The starting design was a nanobody that lay against a largely helical face of its target, a putative pterin-4-alpha-carbinolamine dehydratase from Pseudomonadota, or possibly one domain of it. The structures and effects described here came from a structural model and are likely, but unverified, predictions.

Target sequence: MIHKLTSEERATQIAALHGWQAATGRDAIQRQFKFADFNEAFGFMTRVAIKAQEMDHHPEWFNVYDKVEITLSTHEANGVTERDIRLAAFIDSITA

Starting nanobody: QVQLVESGGGLVQAGGSLRLSCAASGSISRQNARGWYRQAPGKQRELVATINRRGDAYYADSVKGRFTISRDNAKNTVYLQMNSLKPEDTAVYYCRHVQFRGPEMSDYWGQGTQVTVSS

A model of the two together, with the target as the first chain:
């Protein structure tokens, strides 16, 4: 059973991440990205997609040309879990 | 591996001040945060303050305005300046270092240092 992170766990773990913010009005974390062009944005999304499938944990995301917005939350827990944090940390590791 | 060295605890009268230090050494990733937790007798451990590599700090409501967390990146040391201490601040204070390498979190705790605030 996947547990939603407590407020203490979120504060500590999100502090170690780069650029992720709590979503307003929702138990989720969100980050926005801008790339040089569509090829770079799509390449980034492809790397995230491969990792997401490996983890069996997928983002909610939106792309327009050189911009990507990623929102992470765990549906069955109705909130942010360690799965969201792990994927966010991976995304940070491949983002300059 | 990351090693933590804590110092600065002790006995102090109410209204006094103490400064805790937590020095880290070893393989420290750039995706990290360090902070202080405390556990008073008969209570659950609670987060006191945390600070990331960039210096962004978070404080529990019970310590806002009295405690200041700071970070010296050159020394890999995090400090907790505790002012206007109250008997209610009496607890064992633990340093915690959290870091990520890729998706993997590593979590390190200090041994704890006793802070006792007398009336």
């Amino acid at each position: 059973m996947i547990h939603k992170l407590t407020s203490e766990e979120r504060a500590t773990q999100i502090a170690a991440l780069h650029g992720w913010q709590a979503a307003t009005g929702r138990d989720a974390i969100q980050r926005q990205f801008k790339f040089a062009d569509f090829n770079e944005a799509f390449g980034f999304m492809t790397r995230v997609a491969i990792k997401a499938q490996e983890m069996d944990h997928h983002p909610e995301w939106f792309n327009v040309y050189d911009k990507v917005e990623i929102t992470l939350s765990t549906h069955e827990a109705n909130g942010v879990t360690e799965r969201d944090i792990r994927l966010a940390a991976f995304i940070d590791s491949i983002t300059a | 591996q990351v090693q933590l060295v804590e110092s600065g605890g002790g006995l102090v009268q109410a209204g006094g001040s103490l400064r805790l230090s937590c020095a880290a050494s070893g393989s420290i990733s750039r995706q990290n945060a360090r902070g202080w937790y405390r556990q008073a007798p008969g209570k659950q451990r609670e987060l006191v303050a945390t600070i990331n590599r960039r210096g962004d700090a978070y404080y529990a409501d019970s310590v806002k305005g009295r405690f200041t967390i700071s970070r010296d990146n050159a020394k890999n040391t995090v400090y907790l300046q505790m002012n206007s201490l109250k008997p209610e601040d009496t607890a064992v204070y633990y340093c915690r270092h959290v870091q990520f390498r890729g998706p993997e979190m590593s979590d390190y705790w200090g041994q704890g240092t006793q802070v006792t605030v007398s009336s």

Residues are numbered sequentially along each chain, without an antibody numbering scheme. The binder's framework residues Tyr37 and Leu47 hydrogen-bonded to the target's Thr12 and Glu8, respectively. Along the same helix, Tyr58 of CDR2 met Ala11, Ala33 of CDR1 covered Ala15 and Ala16, and Arg96, Val98 and Met105 of CDR3 lay over Thr12 and Gln13. The binder's Phe100 bridged to a second helix, where Pro103 and Glu104 met the target's Arg86 and Gln31 hydrogen-bonded to its Asp92.

The first mutant combined Val98Ser and Met105Gln in CDR3 and was predicted to impair binding severely. Val98 had rested on the target's Thr12 and Met105 on its Gln13, but with polar side chains in both places the model could not position the binder reliably. Loss of nonpolar surface against the helix was a plausible cause, although the two mutations could not be judged separately.

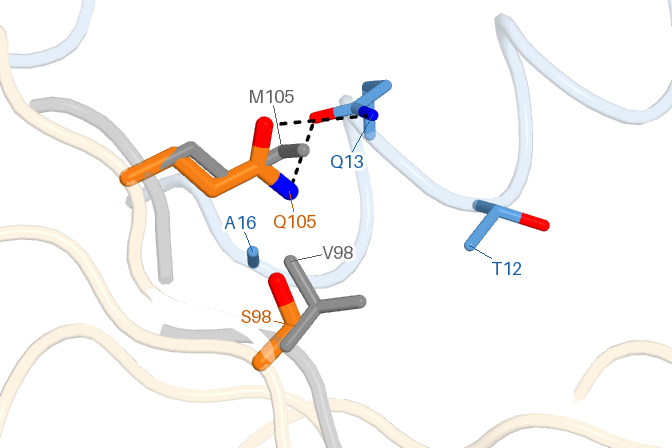
Val98Ser and Met105Gln near the target's Thr12, Gln13 and Ala16, with old side chains in gray, new ones in orange and target residues in blue. Each close-up shows one of several predicted models, with close polar atoms joined by dashes; the text goes by what most predictions agree on, which may be fewer bonds.

Pro103Tyr, also in CDR3, had a strongly negative predicted effect. The compact proline had fitted against the target's Arg86 and Phe90, whereas the mutant found no dependable binding mode. A large aromatic ring probably needed more room than this part of the helix offered.

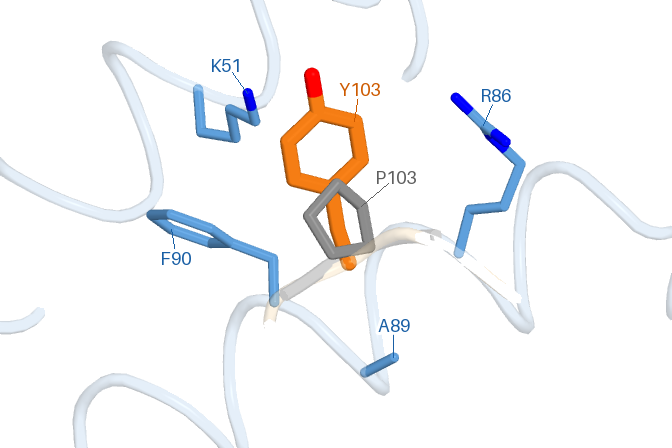
Pro103Tyr with the target's Lys51, Arg86, Ala89 and Phe90.

Arg101Tyr left predicted binding essentially unchanged. Neither side chain kept up a contact with the target, which probably explains why this CDR3 position could trade a positive charge for an aromatic ring. The starting design remained the incumbent, the best design so far.

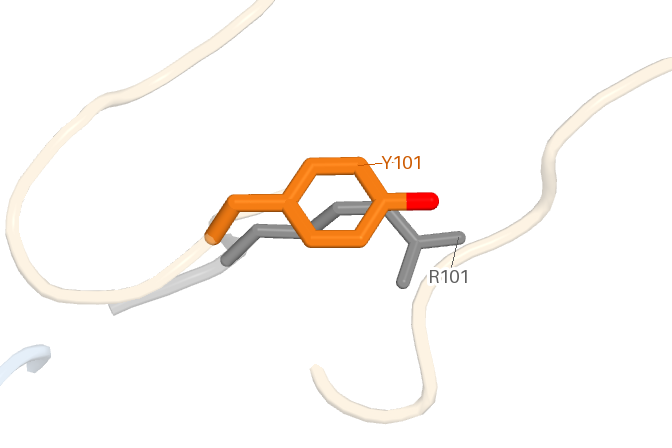
Arg101Tyr, with no target residue close enough to be drawn.

In CDR2, Asn52Asp was predicted to improve binding, and the mutant became the incumbent. Both side chains only grazed the target's Ala15, so the local contact did not explain the gain. Elsewhere, the binder's Tyr37 acquired a hydrogen bond to the backbone of the target's Glu8, and Leu47 and Thr50 settled against its Ala11, suggesting an indirect effect on how the nanobody was seated.

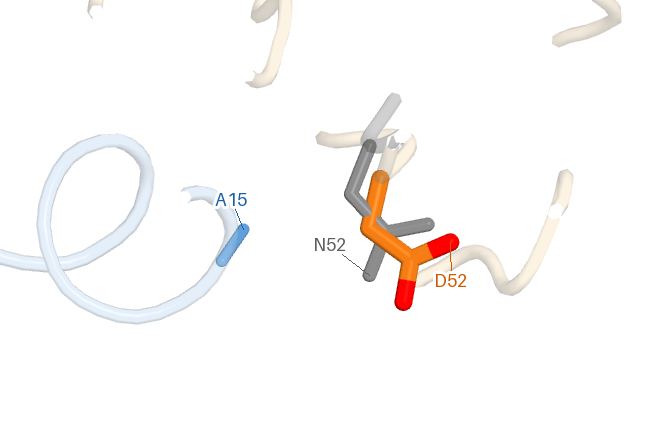
Asn52Asp beside the target's Ala15.

Pairing Arg54Lys in CDR2 with Val98Pro in CDR3 gave a strongly negative predicted effect. In the incumbent, Arg54 hydrogen-bonded to the target's His18, and Val98 lay against its Thr12, Gln13 and Ala16. The mutant could not be placed with any certainty. Lysine keeps the charge of arginine but has less reach, while proline restricts the backbone and removes its amide hydrogen; either change might have been responsible.

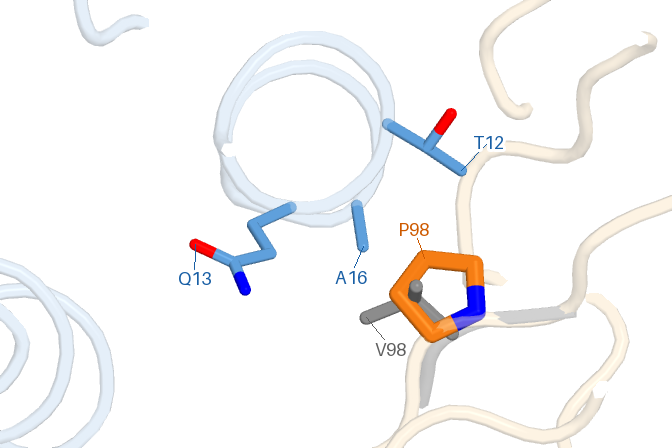
Val98Pro, laid onto the earlier design's pose, with the target's Thr12, Gln13 and Ala16.

The CDR1 mutations Asn32Ile and Arg34Ser were together predicted to impair binding greatly. Asn32 had only brushed the target's Ala15 and Ala16, and Arg34 its Thr12, yet no convincing complex emerged without them. Such faint contacts did not account for the loss, and one or both residues may instead have supported the nanobody's own structure.

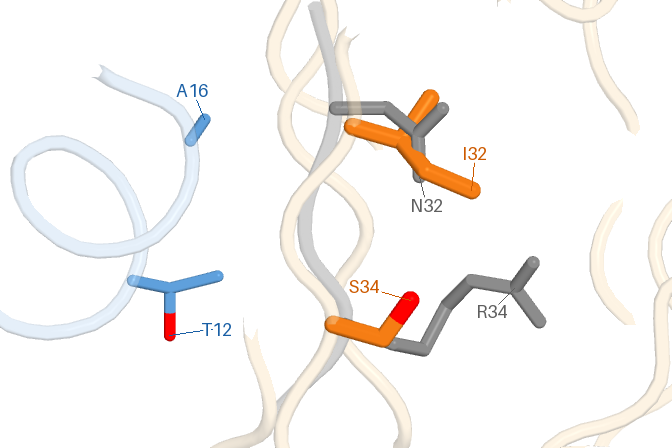
Asn32Ile and Arg34Ser, laid onto the earlier design's pose, near the target's Thr12 and Ala16.

For Phe100Leu with Glu104Asp, both in CDR3, the predicted effect was sharply negative. The phenylalanine ring had occupied a nonpolar patch formed by the target's Ala16, Leu17, Ile85 and Ala89. Glu104, initially in a salt bridge with the target's Arg86, only skimmed it in this incumbent. The mutant's orientation was left uncertain. Poorer filling of the patch seemed the likelier cause, but the shorter acid could also have contributed.

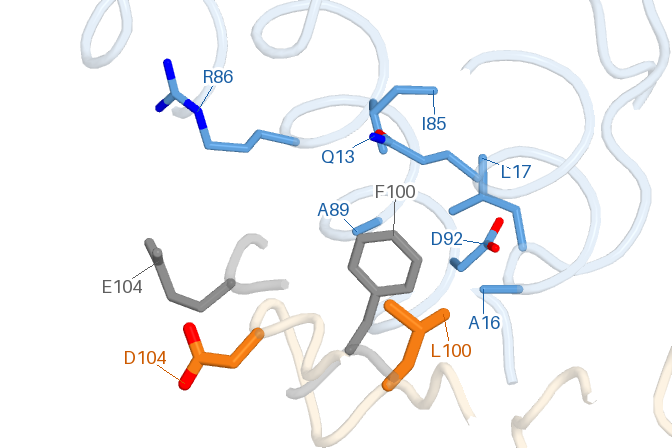
Phe100Leu and Glu104Asp among the target's Gln13, Ala16, Leu17, Ile85, Arg86, Ala89 and Asp92.

Ala57Thr in CDR2 and Pro103Ala in CDR3 were jointly predicted to improve binding, and both were carried forward. Position 57 had no lasting target contact before or after. Where Pro103 had simply leaned on the target's Arg86, Ala103 hydrogen-bonded to it through its own backbone. The binder's Met105 also reached the target's Glu82, and Asp107 gained a hydrogen bond to Gln13, though it now sat near the like charge of Glu82. Replacing proline may have let the loop adjust, but neither mutation was tested alone.

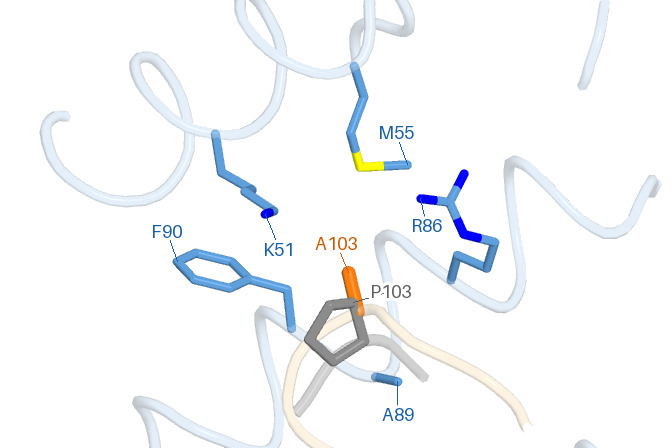
Pro103Ala with the target's Lys51, Met55, Arg86, Ala89 and Phe90.

Gly102Glu, in CDR3, was predicted to impair binding. Glycine had lightly touched the target's Ala89, Phe90 and Ser93, whereas glutamate found no stable partner. The binder's Ala103 gained contact with Ala89, while Met105 and Asp107 drew away from the target's Glu82. This rearrangement suggested that the loop had to shift to accommodate a side chain.

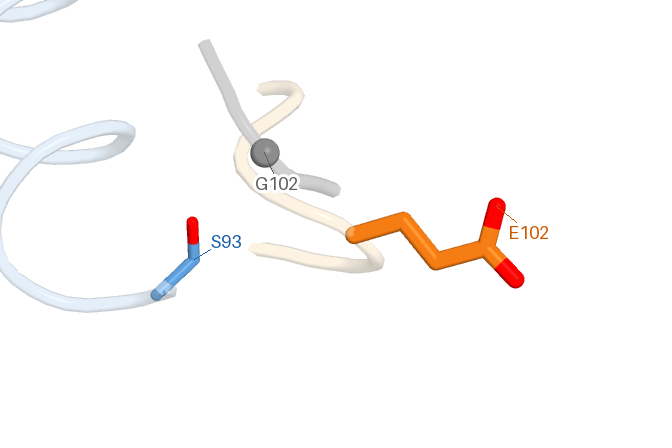
Gly102Glu near the target's Ser93.

A large negative effect was predicted for Arg34Leu in CDR1 combined with Asp52Leu in CDR2. The original residues made only glancing contact with the target's Thr12 and Ala15, respectively, so the contacts did little to explain why the mutant had no well-defined placement. Both mutants that replaced Arg34 fared badly, hinting at a structural role, but each carried a second mutation.

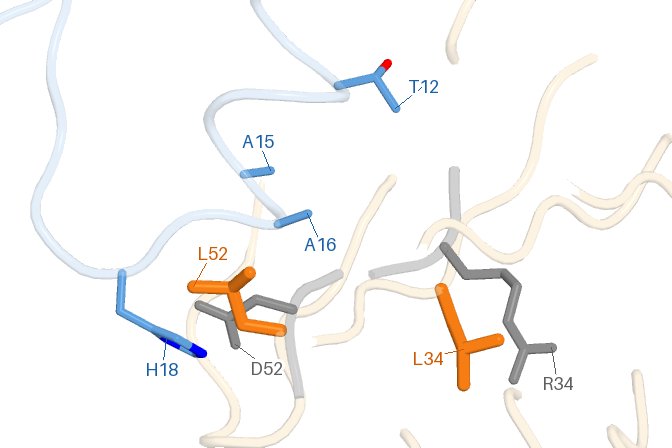
Arg34Leu and Asp52Leu with the target's Thr12, Ala15, Ala16 and His18.

Phe100Leu with Asp107Ser, both in CDR3, was predicted to impair binding heavily. The mutant gave up the aromatic ring on the target's nonpolar patch and the aspartate that hydrogen-bonded to its Gln13, and the model no longer settled on a complex. Any relief from removing a negative charge near the target's Glu82 was apparently insufficient. Suspicion fell on Phe100Leu, common to this mutant and an earlier one.

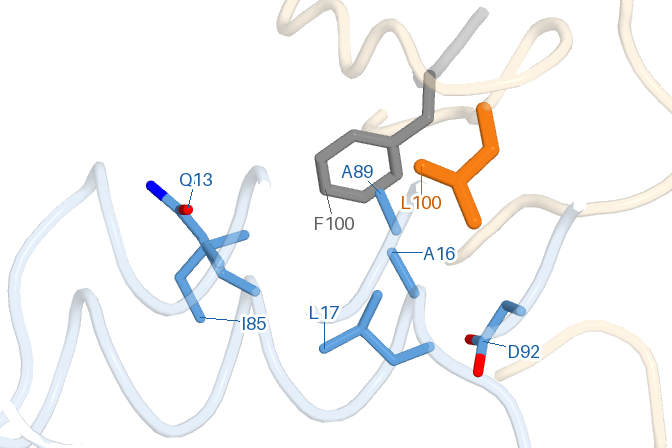
Phe100Leu among the target's Gln13, Ala16, Leu17, Ile85, Ala89 and Asp92.

The reversion Asp52Asn, together with Arg101Tyr, had a positive predicted effect and supplied the next incumbent. Asn52 now hydrogen-bonded to the backbone of the target's Ala15, as an amide can do with a carbonyl and a charged carboxylate cannot. Tyr101 remained without a regular partner. The binder's Leu47 lost its packing against the target's Glu8, and Asp107 its hydrogen bond to Gln13. Earlier, aspartate had been favored at position 52 and Arg101Tyr had been neutral, so the value of these residues seemed to depend on the rest of the design.

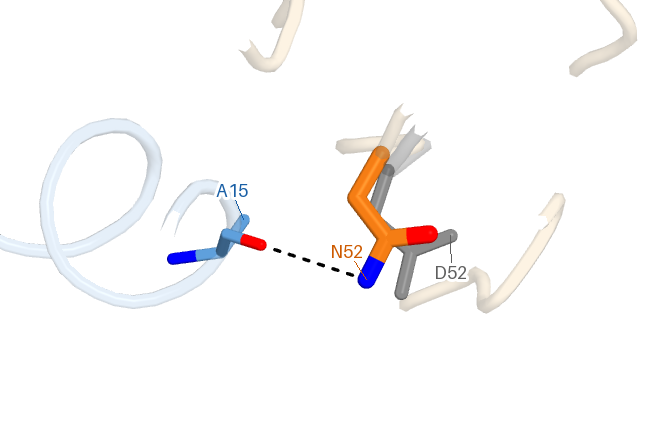
Asp52Asn beside the target's Ala15.

With Gly102Met the predicted effect was strongly negative. Methionine made no persistent contact, whereas glycine had skirted the target's Arg86, Ala89, Phe90 and Ser93. The binder's neighboring Ala103 moved onto Phe90 and lost both its packing and its backbone hydrogen bond with Arg86. Since a nonpolar replacement had now suffered along with an acidic one, the position probably required glycine's small size or backbone freedom.

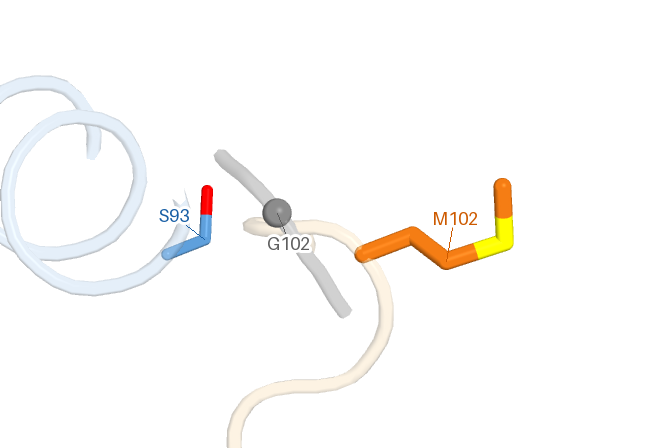
Gly102Met near the target's Ser93.

Phe100Met, on its own, was predicted to impair binding profoundly. Without the ring that had joined the target's Ala16 and Leu17 to its Ile85 and Ala89, no credible arrangement of the two proteins was found. Methionine, like leucine, is hydrophobic, so the patch appeared to need the broad, rigid shape of phenylalanine as well as its nonpolar character.

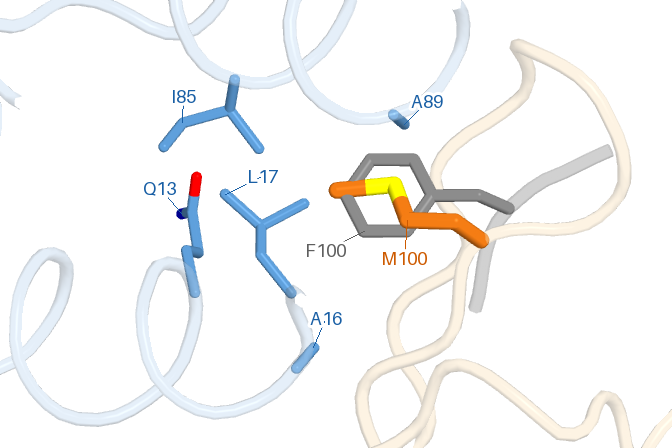
Phe100Met among the target's Gln13, Ala16, Leu17, Ile85 and Ala89.

The predicted effect of Ala103Ile was negative. Isoleucine pressed against the target's Ala89 and Phe90 in place of alanine's packing and hydrogen bond with Arg86. The binder's Leu47 regained contact with the target's Glu8, but the hydrogen bonds from Gln31 to Asp92 and from Asn52 to the Ala15 backbone disappeared. In keeping with the tyrosine result, bulk here seemed to disturb the wider fit.

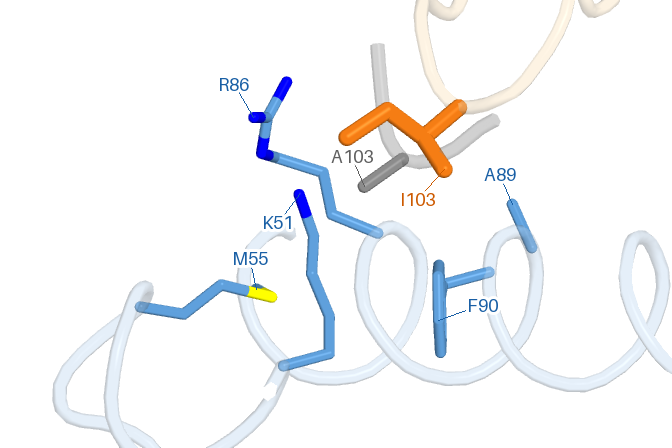
Ala103Ile with the target's Lys51, Met55, Arg86, Ala89 and Phe90.

Gly35Ser in CDR1, accompanied by Gly102Val, was predicted to impair binding by a wide margin. Position 35 stayed in marginal contact with the target's Thr12, and Val102 merely brushed its Ser93. The binder's Tyr37 lost its hydrogen bonds to Thr12 and the Glu8 backbone, and Leu47 lost its own to Glu8. Tyr37 engaged the Glu8 side chain instead, and Gln31 bonded to the backbone of the target's Ala89. The nanobody appeared to have shifted, though either added side chain could have moved it.

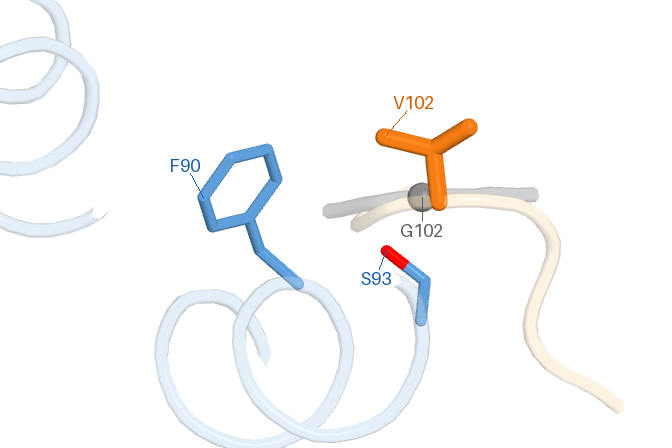
Gly102Val near the target's Phe90 and Ser93.

Thr50Arg in CDR2 with Gly102Arg had a large negative predicted effect. Thr50 had sat on the target's Ala11 and Thr12; the longer arginine lay over Thr12 and Ala15, while Arg102 found no consistent contact. The framework hydrogen bonds from Tyr37 and Leu47 were again lost, despite new contacts from the binder's Gln31 to the target's Ala89 backbone and from Phe100 to Gln13. Because replacing Gly102 had been costly by itself, the share due to Thr50Arg remained unclear.

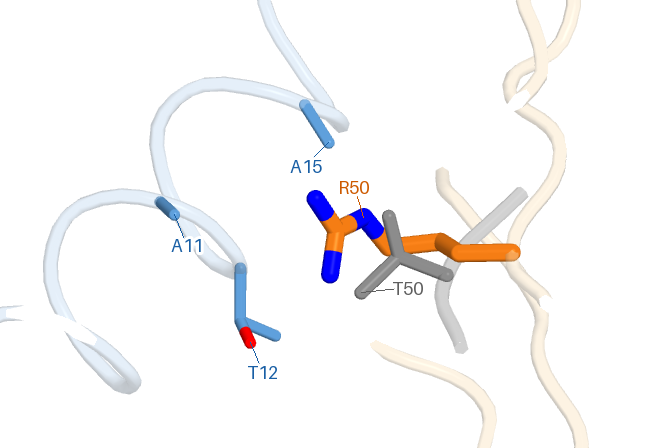
Thr50Arg with the target's Ala11, Thr12 and Ala15.

Val98Asn was predicted to impair binding drastically. Valine had nestled against the target's Thr12 and Gln13, and with an amide of similar size the model lost any trustworthy docking geometry. Alongside the serine and proline mutants, this suggested a need for a compact nonpolar side chain on an ordinary backbone.

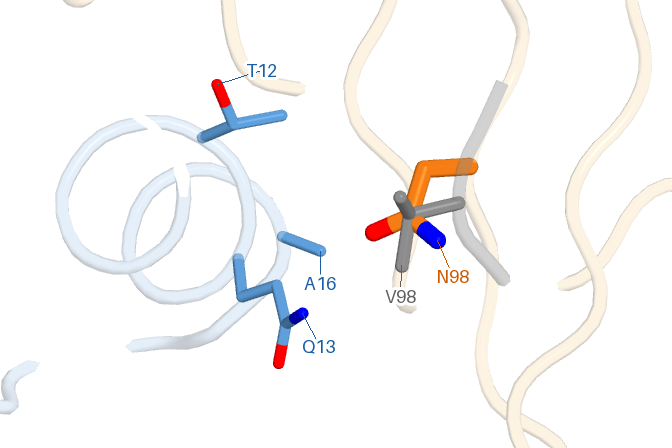
Val98Asn with the target's Thr12, Gln13 and Ala16.

The best design overall was therefore the incumbent produced by Asp52Asn and Arg101Tyr. It differed from the start by Ala57Thr, Arg101Tyr and Pro103Ala, had a confidently modelled interface, and was predicted to bind far better.

Final nanobody: QVQLVESGGGLVQAGGSLRLSCAASGSISRQNARGWYRQAPGKQRELVATINRRGDTYYADSVKGRFTISRDNAKNTVYLQMNSLKPEDTAVYYCRHVQFYGAEMSDYWGQGTQVTVSS

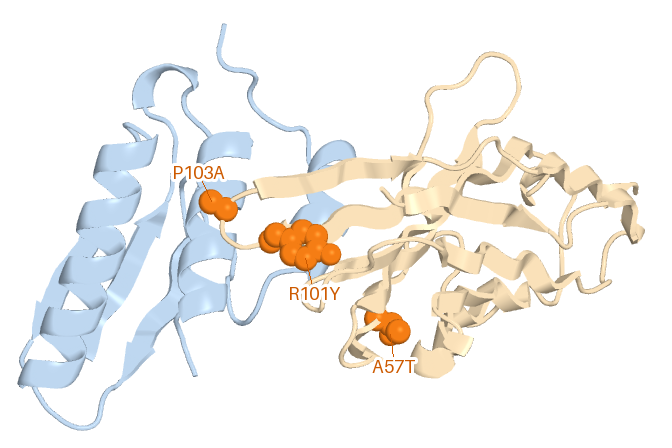
The whole final complex, with the target in pale blue, the binder in pale orange and the side chains that differ from the start as orange spheres.

For this target, the predictions favored a binder that spanned both helices. The clearest preferences were for phenylalanine at binder position 100, on the target's Ala16, Leu17, Ile85 and Ala89, and for valine at 98, on its Thr12 and Gln13. The adjoining loop did best with glycine at 102 and a small residue at 103, whose backbone could hydrogen-bond to the target's Arg86. Beside it, the binder's Glu104 formed a salt bridge with Arg86, and Met105 covered the target's Gln13 and Glu82.

The favored arrangement also kept hydrogen bonds from the binder's Tyr37 and Leu47 to the target's Glu8 and Thr12 region, from Arg96 to the Glu9 backbone, from Asn52 to the Ala15 backbone, from Arg54 to His18 and from Gln31 to Asp92, although most were never tested singly. The predictions argued against leucine or methionine at 100, polar residues at 98, side chains at 102 and bulk at 103, and, less certainly, against replacing the binder's Arg34.